# Fitting a nanobody to a bacterial MoaD/ThiS family protein

Our target was a bacterial MoaD/ThiS family protein, or possibly one domain of it: MKVIVESNLHISTLFEPPMEVELEGDGSLQSLLARLNERCRSIRFLEGGSVGDDVHEIVVNGQDLFSMPQGLDTPLREGDRVKVEVYMDPLGGG

Our starting binder was this nanobody: QVQLQESGGGLVQAGGSLRLSCAASGGIFSTLILGWFRQAPGKEREFVAASLPLGGLIYYADSVRGRFTISRDNAKNTVYLEMNSLKPEDTAVYYCAASERKTFRTYHEGLYDFWGQGTQVTVSS

Computed backbone of the complex, before any changes:
């Protein structure tokens, strides 16, 4: 299945949102983050089974991950829009 | 106003195990980020572990990964730190912390607005 990834991150040739990402396996949000790690190895989207340190916000079809009871096990569907925002400042602008 | 109280600290031999508890009152426990920090004498307070409220999102410092387990019991408003394979380097005052914020950067102590008094853990060689 294919999902649409949106982000404030843009890395020429590696990570160019909005972009279609093909999912394999169980089609979960965790599977998507693992796929993004493979596409862009310099950013930690998934780490130790949890959301990686570089990620500021995850939104699935307008719903914030913090309000999703299945968390990273949330199933994705064809054409879902997933926004993954990363920190643009060192240590949150500190 | 969230209030936190740690218990379960003590003296244990190297290689041993200990379970810390942190009871919370006030606020809505099921929505809190819950963390454990520790401070050894003469050192800065450091991150140990954190539990986000949803999705089983758990974070560990590299120094404790595989040896410590954080867990939460929303019915008892309590977060736990199960410490196994303890080393003398784990000797510290352990602090429970909570945040009402929504963030994945759980290691940053400045994100936590509520803190317990701390409980001493001493690991003898």
């Amino acid at each position: 299945m294919k999902v649409i990834v949106e982000s404030n991150l843009h890395i020429s040739t590696l990570f160019e949102p909005p972009m279609e990402v093909e999912l394999e396996g169980d089609g979960s949000l965790q599977s998507l983050l693992a796929r993004l790690n493979e596409r862009c190895r310099s950013i930690r989207f998934l780490e130790g089974g949890s959301v990686g340190d570089d990620v500021h916000e995850i939104v699935v079809n307008g719903q914030d991950l913090f309000s999703m009871p299945q968390g990273l096990d949330t199933p994705l569907r064809e054409g879902d829009r997933v926004k993954v925002e990363v920190y643009m400042d060192p240590l949150g602008g500190g | 106003q969230v209030q936190l109280q740690e218990s379960g600290g003590g003296l244990v031999q190297a290689g041993g195990s200990l379970r810390l508890s942190c009871a919370a009152s006030g606020g809505i426990f099921s929505t809190l980020i819950l963390g454990w920090f520790r401070q050894a004498p003469g050192k800065e307070r450091e991150f140990v572990a954190a539990s986000l409220p949803l999705g089983g999102l758990i974070y560990y410092a590299d120094s404790v990964r595989g040896r410590f387990t954080i867990s939460r019991d929303n019915a008892k408003n309590t977060v736990y730190l199960e410490m196994n394979s303890l080393k003398p380097e784990d000797t510290a005052v352990y602090y429970c912390a909570a945040s009402e914020r929504k963030t994945f950067r759980t290691y940053h102590e400045g994100l936590y607005d509520f803190w317990g008094q701390g409980t001493q853990v001493t690991v003898s060689s």

The site took in a short target helix (L65, F66, S67), a strand (H56 to I58) and loops carrying acidic E47, D53 and D64, along with S50, V51, L72 and Y87. Numbering ran sequentially along each chain, without an antibody scheme. Nothing was measured; every structure and every effect on binding was a model's prediction.

## Design 1: L54→R/G56→S

We began with two mutations in the binder's CDR2 loop. The starting nanobody could not be placed reliably on the target, so L54 and G56 had no contacts to describe.

L54→R/G56→S was predicted to improve binding, and this became the running best. R54 rested on target S67, while S56 grazed L65, F66 and the following loop. Either mutation might have helped CDR2 settle beside the helix.

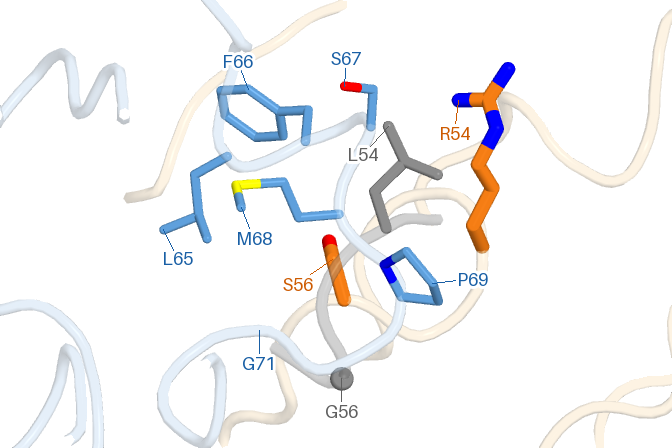
L54→R/G56→S near target L65 to P69, with the old binder laid onto the new pose, old side chains gray, new ones orange and target residues blue. Each close-up shows one of several predicted models, with close polar atoms joined by dashes; the discussion ignores those that don't recur across predictions.

## Design 2: S56→N/K102→R/Y107→R

Binder S56 only skimmed the target. In CDR3, K102 formed a salt bridge with target D64 and leaned on F66, while Y107 lay against target D53 and hydrogen-bonded to it.

S56→N/K102→R/Y107→R left the predicted hold tighter than the running best's, and all three mutations were carried forward. N56 hydrogen-bonded to the target backbone at L65, F66 and M68, plausibly because its amide reached farther than serine's hydroxyl. R102 kept lysine's partners, and R107 bonded to the backbone of target E47. Elsewhere, binder T103 and H108 gained hydrogen bonds to target Y87 and D53 respectively, while binder R105 lost its salt bridge to D53. No single mutation could claim the gain.

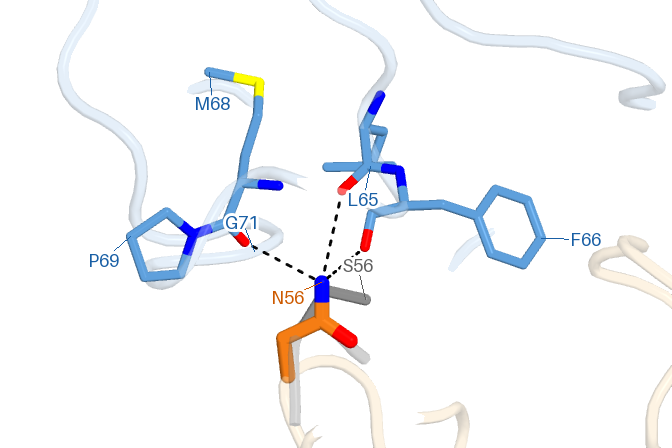
S56→N beside target L65, F66, M68, P69 and G71.

## Design 3: R105→K

R105, in CDR3, hydrogen-bonded to the backbone of target D53 and lay against D53 and Y87.

Once R105→K was in the sequence, predicted affinity was lower, so arginine stayed. Lysine kept only the contact with Y87. Since the charge was unchanged, arginine's reach and its broad hydrogen-bonding tip probably mattered.

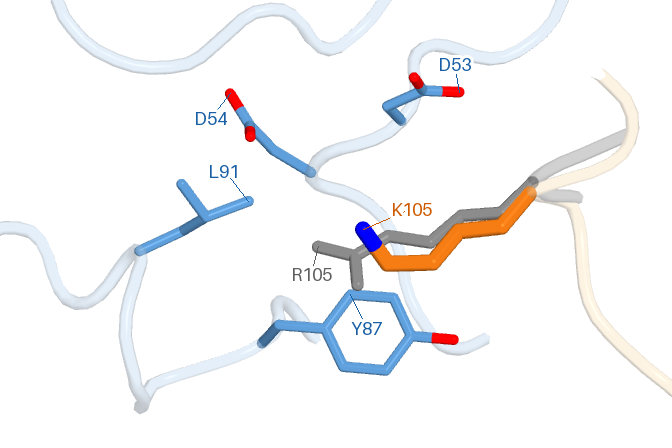
R105→K near target D53, D54 and Y87.

## Design 4: L52→F/T103→Y

L52, in CDR2, sat against target F66, and T103, in CDR3, hydrogen-bonded to target Y87.

L52→F/T103→Y was predicted to weaken binding greatly, and the pair was dropped. No trustworthy complex emerged. The larger aromatic side chains may have crowded the interface, though either could have been responsible.

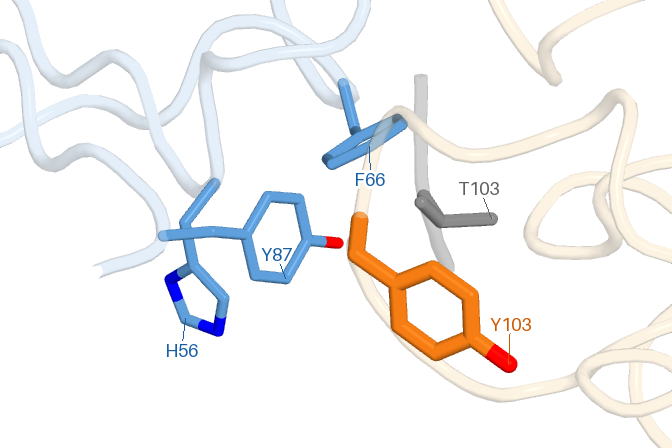
T103→Y with target H56, F66 and Y87.

## Design 5: I58→G/R102→T/F104→A

Binder I58 brushed target S50, and R102 engaged target D64 and F66. Binder F104 nestled among target V51, V55, H56, E57, L65 and F66.

I58→G/R102→T/F104→A left the modelled hold far looser, and the running best stood. The binder no longer had a dependable placement. Removing a charged partner and a well-surrounded ring together was the likely cost, and glycine may also have made CDR2 floppier.

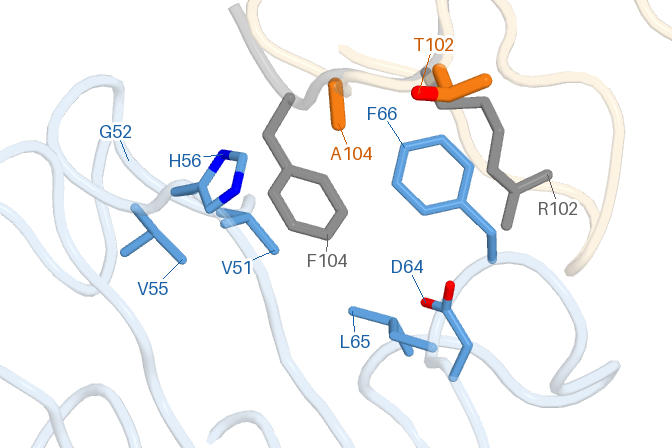
F104→A and R102→T near target V51, H56, D64 and F66, with the variant laid onto the earlier design's pose.

## Design 6: R105→H/R107→E

Both CDR3 arginines hydrogen-bonded to the target backbone, R105 at D53 and R107 at E47. R105 also touched target Y87.

With R105→H/R107→E in the sequence, expected affinity was much lower, and neither mutation was kept. The model could not position this binder with confidence. A reasonable inference was that losing positive charge and adding a carboxylate suited this acidic patch poorly.

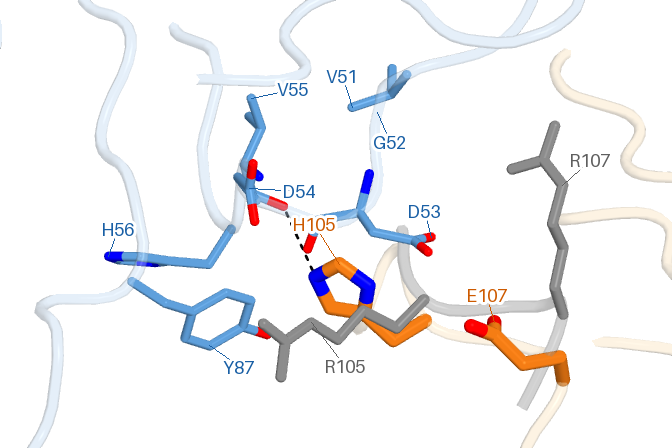
R105→H/R107→E near target V51 to H56 and Y87.

## Design 7: L52→Y/R54→S/F104→Y

Binder L52 pressed on target F66, which R54 only just reached. Binder F104 occupied the patch between target V51, the strand and the helix.

L52→Y/R54→S/F104→Y weakened predicted binding and was set aside. Each new residue kept its predecessor's contacts, and Y104 added a hydrogen bond to the backbone of target I58. The contacts did not explain the loss or reveal which mutation caused it.

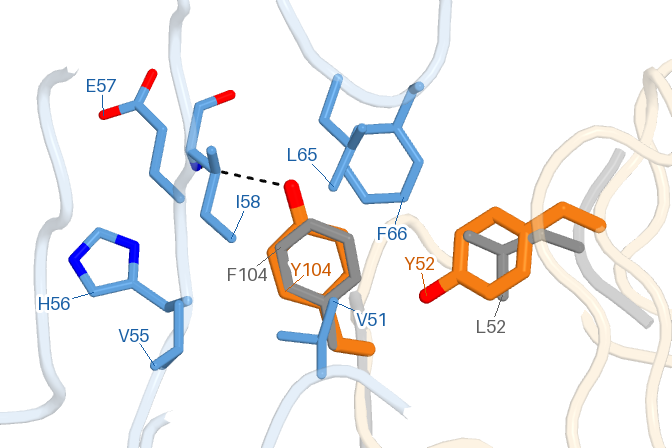
F104→Y and L52→Y with target V51, V55 to I58, L65 and F66.

## Design 8: L57→Y

L57, in CDR2, was tucked against a hydrophobic cluster of target V51, L65 and L72.

L57→Y left the computed hold much looser than the running best's, so leucine remained. There was no reliable bound structure to inspect. Tyrosine's long, rigid ring and polar tip probably fitted the cluster less well than leucine.

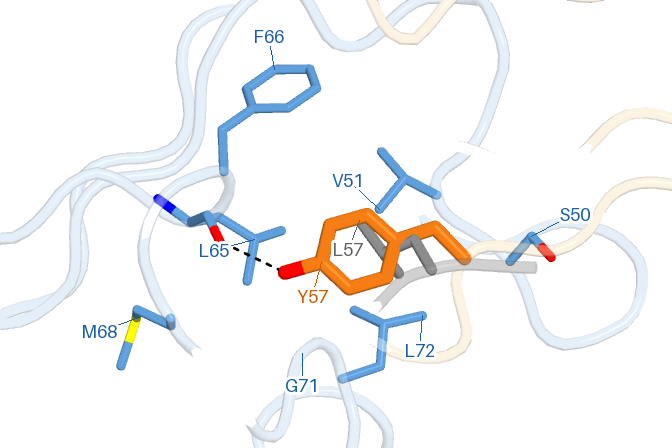
L57→Y near target V51, L65 and L72.

## Design 9: F104→Y

This time binder F104 changed alone. Its ring touched target V51, V55, H56, E57, L65 and F66.

Once F104→Y was in place, predicted affinity was higher, giving a new running best. Tyrosine preserved the packing and hydrogen-bonded to the backbone of target F66, so its hydroxyl apparently added a polar anchor without disturbing the fit. In hindsight, design 7 had probably suffered from its CDR2 mutations.

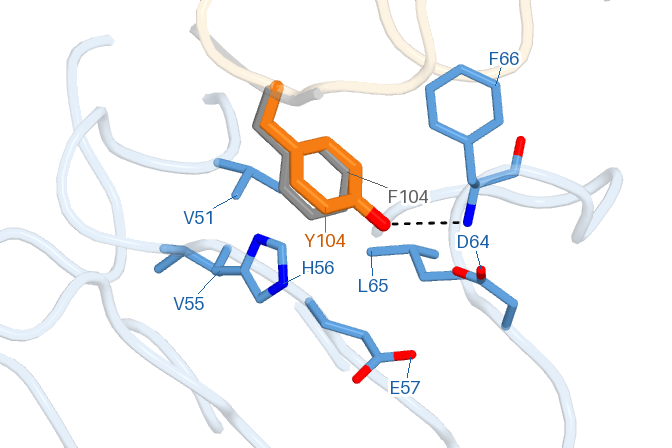
F104→Y among target V51, V55, H56, E57, L65 and F66.

## Design 10: R107→P

In this running best, binder R107 bonded to the backbone of target E47 and formed a salt bridge with D53.

R107→P was predicted to weaken binding sharply and was discarded. Proline made no lasting contact. Binder R105 picked up a salt bridge to target D53, but binder I33 left target F66, framework R65 left target G48, and Y104 lost its backbone hydrogen bond. Besides removing a charge, proline may have bent CDR3 and shifted the whole binder.

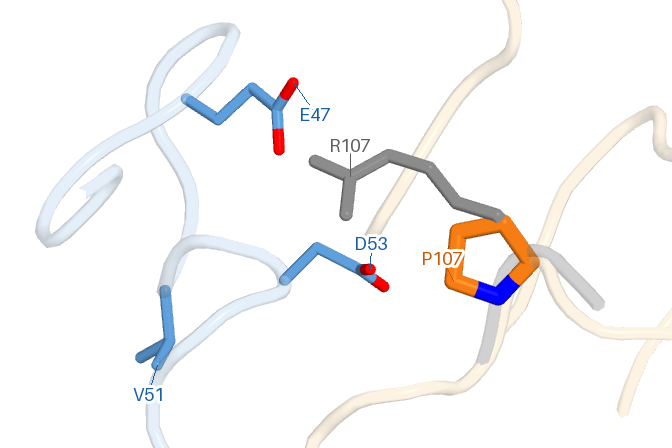
R107→P near target E47, V51 and D53.

## Design 11: R54→T/Y59→Q

Back in CDR2, R54 now made only glancing contact with target S67, and Y59 lay on target S50.

R54→T/Y59→Q left the predicted hold far looser, and the running best was retained. T54 touched target F66 and bonded to its backbone, while Q59 bonded to target S50 and the V51 backbone. However, binder N56 lost its bonds to target L65 and F66, and binder I33 lost F66. The new hydrogen bonds seemed to come at the expense of more valuable contacts.

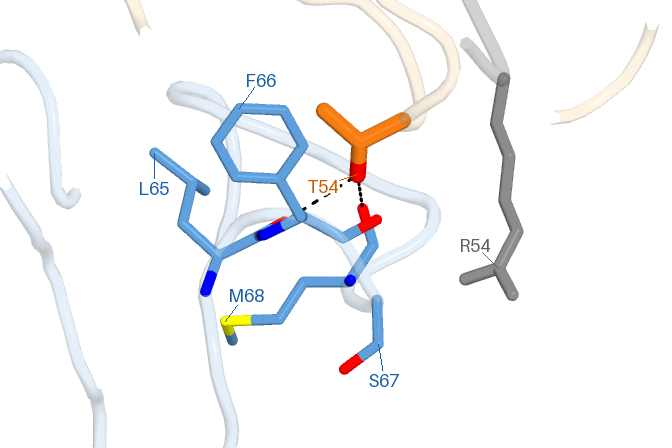
R54→T beside target L65 to M68, with the old binder laid onto the new pose.

## Design 12: L57→H

Binder L57 still rested on target V51, L65 and L72.

With L57→H in the sequence, modelled affinity was far lower, and leucine stayed. Histidine touched target S50 and L72, abandoning V51 and L65. Binder N56 and Y104 also lost their backbone bonds to target L65 and F66 respectively. A polar ring probably sat poorly in the greasy cluster and unsettled its neighbours.

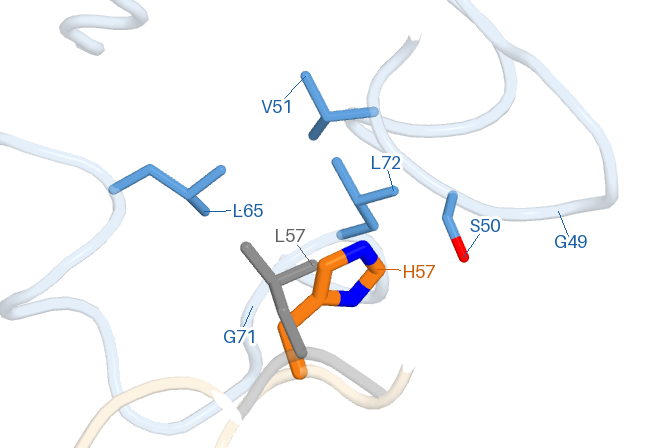
L57→H with target S50, V51, L65 and L72.

## Design 13: N56→G

Binder N56 hydrogen-bonded to the target backbone at L65, F66 and M68, and touched P69.

N56→G, a return to the starting residue, weakened computed binding and was not kept. Glycine held no steady contact, suggesting that the amide had helped fasten CDR2 to the end of the helix.

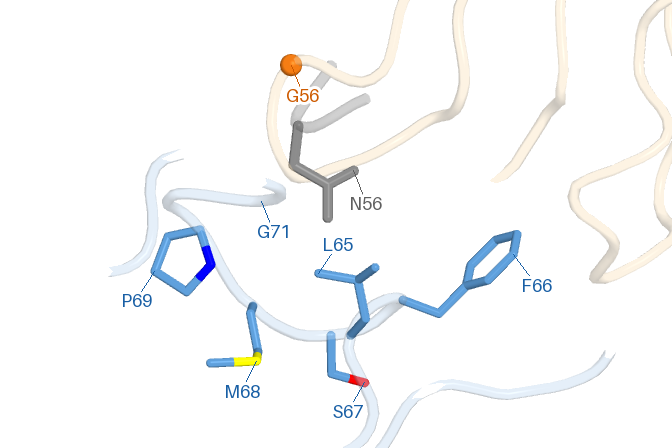
N56→G beside target L65 to P69.

## Design 14: L57→N/R105→Y

Binder L57 covered target V51, L65 and L72, while R105 lay against target D53 and Y87 and bonded to the D53 backbone.

L57→N/R105→Y left the expected hold much looser than the running best's, and both mutations were dropped. No credible binding arrangement appeared. An amide in the hydrophobic cluster and the loss of arginine were both plausible causes, and this design could not separate them.

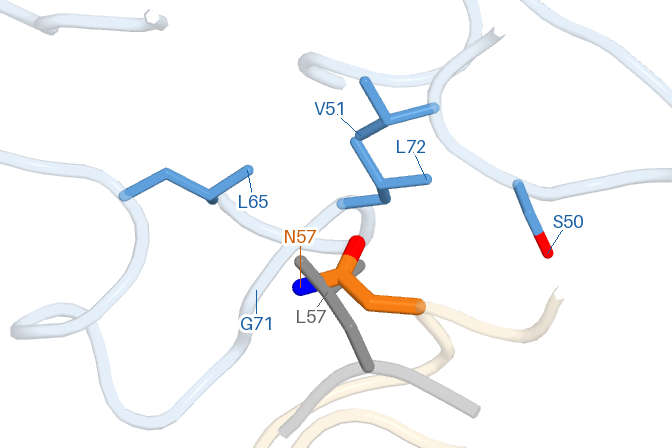
L57→N near target V51, L65 and L72.

## Design 15: Y59→W

Y59, at the end of CDR2, leaned on target S50.

Once Y59→W was in the sequence, predicted affinity was higher, and this became the running best. Tryptophan kept S50 and added a hydrogen bond to the backbone of target V51, although binder Y104 slipped off target L65. The indole likely offered both a broad face and a well-placed donor. Q59 had reached the same backbone in design 11, but here N56's bonds survived.

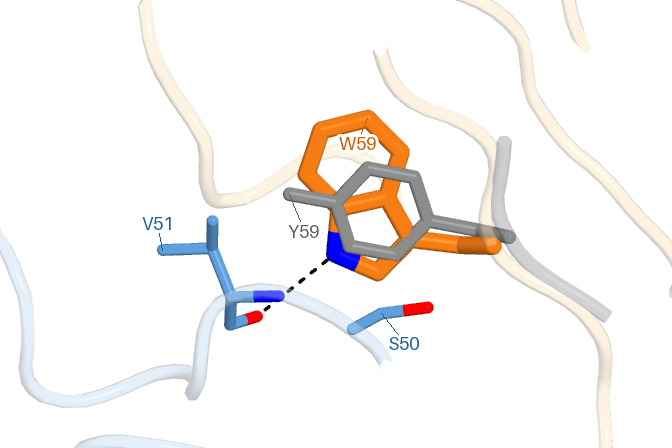
Y59→W beside target S50 and V51.

## Design 16: N56→S

Binder N56 still gripped the backbone of target L65, F66 and M68, next to P69.

N56→S was predicted to weaken binding severely, so asparagine remained. The binder's placement became uncertain. Serine was probably too short to replace the amide, though the contacts did not explain why it cost more than glycine had, or why design 1 had accommodated it.

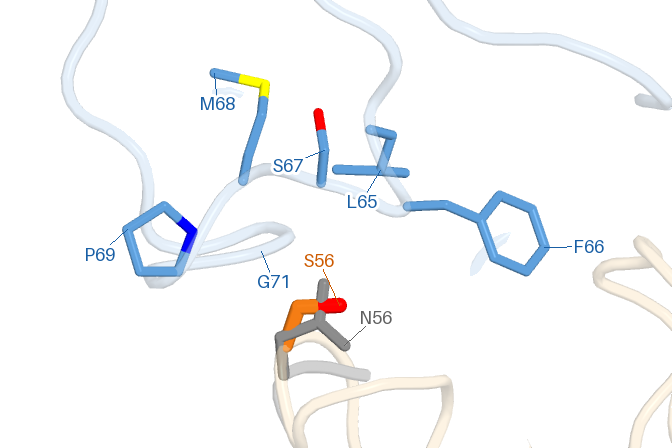
N56→S near target L65, F66, M68 and P69.

## Design 17: R105→H

Binder R105 bonded to the backbone of target D53 and rested against Y87.

R105→H left the modelled hold far looser than the running best's and was rejected. Histidine kept both interactions, so the contacts did not account for the drop. Being mostly neutral, it may have lost attraction to the acidic loop, although lysine's earlier result suggested that charge alone was insufficient.

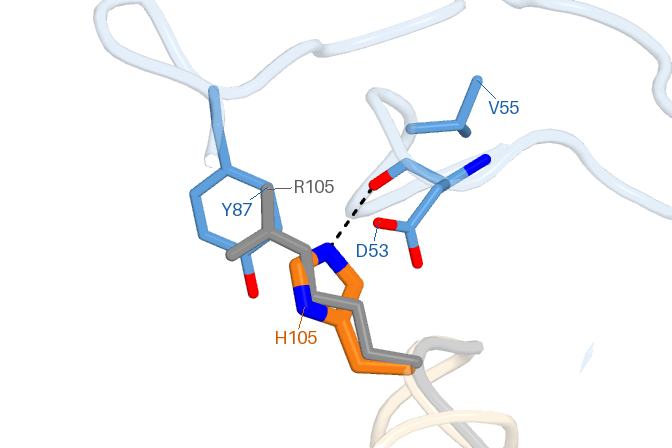
R105→H with target D53, V55 and Y87.

## Design 18: L57→V/R107→N

Binder L57 now touched target V51, L65, G71 and L72, and R107 formed salt bridges with target E47 and D53.

With L57→V/R107→N in place, computed affinity was much lower, and the running best stood. The model found no convincing complex. Valine may have fallen short of the cluster, and asparagine could not form salt bridges, but their shares of the loss remained unknown.

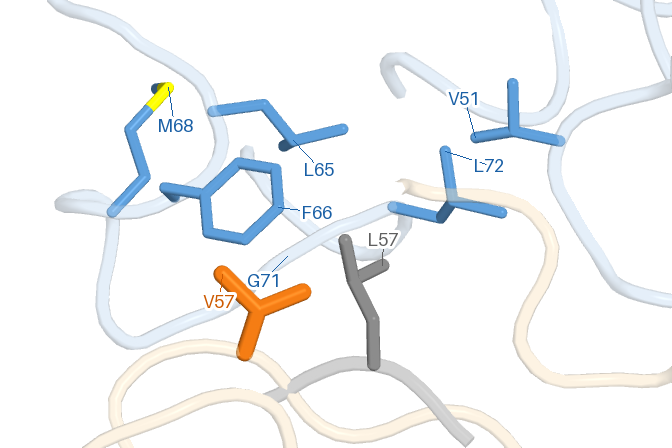
L57→V near target V51, L65, G71 and L72.

## What this target wanted

The best overall was design 15, predicted to bind far better than the start, with a confidently modelled interface. It carried L54→R/G56→N/Y59→W/K102→R/F104→Y/Y107→R.

Its sequence was: QVQLQESGGGLVQAGGSLRLSCAASGGIFSTLILGWFRQAPGKEREFVAASLPRGNLIWYADSVRGRFTISRDNAKNTVYLEMNSLKPEDTAVYYCAASERRTYRTRHEGLYDFWGQGTQVTVSS

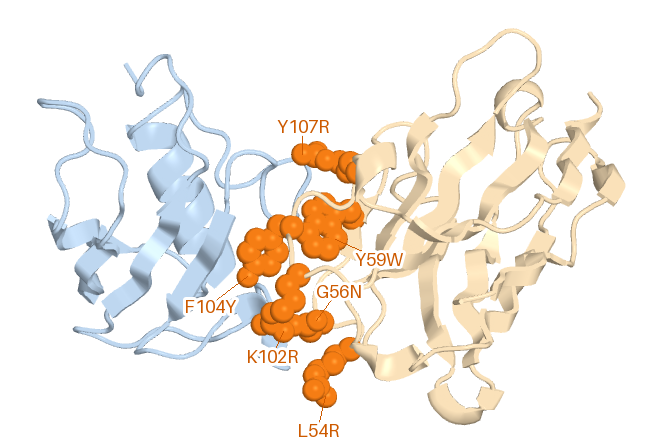
The whole final complex, with the target pale blue, the binder pale orange and side chains that differed from the start as orange spheres.

At the centre, the predictions favored closely fitted hydrophobic packing. Binder L57 covered target V51, L65 and L72, while binder I33, L52 and P53 gathered around target F66. They also favored side chains that could both pack and hydrogen-bond to the target's backbone: asparagine at binder position 56, tryptophan at 59 and tyrosine at 104.

Toward the acidic loops, they favored arginine in CDR3. R102 paired with target D64, R107 paired with target E47 and D53, and R105 spanned the target's D53 backbone and Y87. Binder T103 and H108 supplied supporting hydrogen bonds.

The predictions argued against polar or aromatic rings at binder position 57, smaller residues at 56, lysine or histidine at 105, and proline at 107. Extra hydrogen bonds were no guarantee of progress, and the favored designs added them while leaving the anchors around the target's helix largely intact.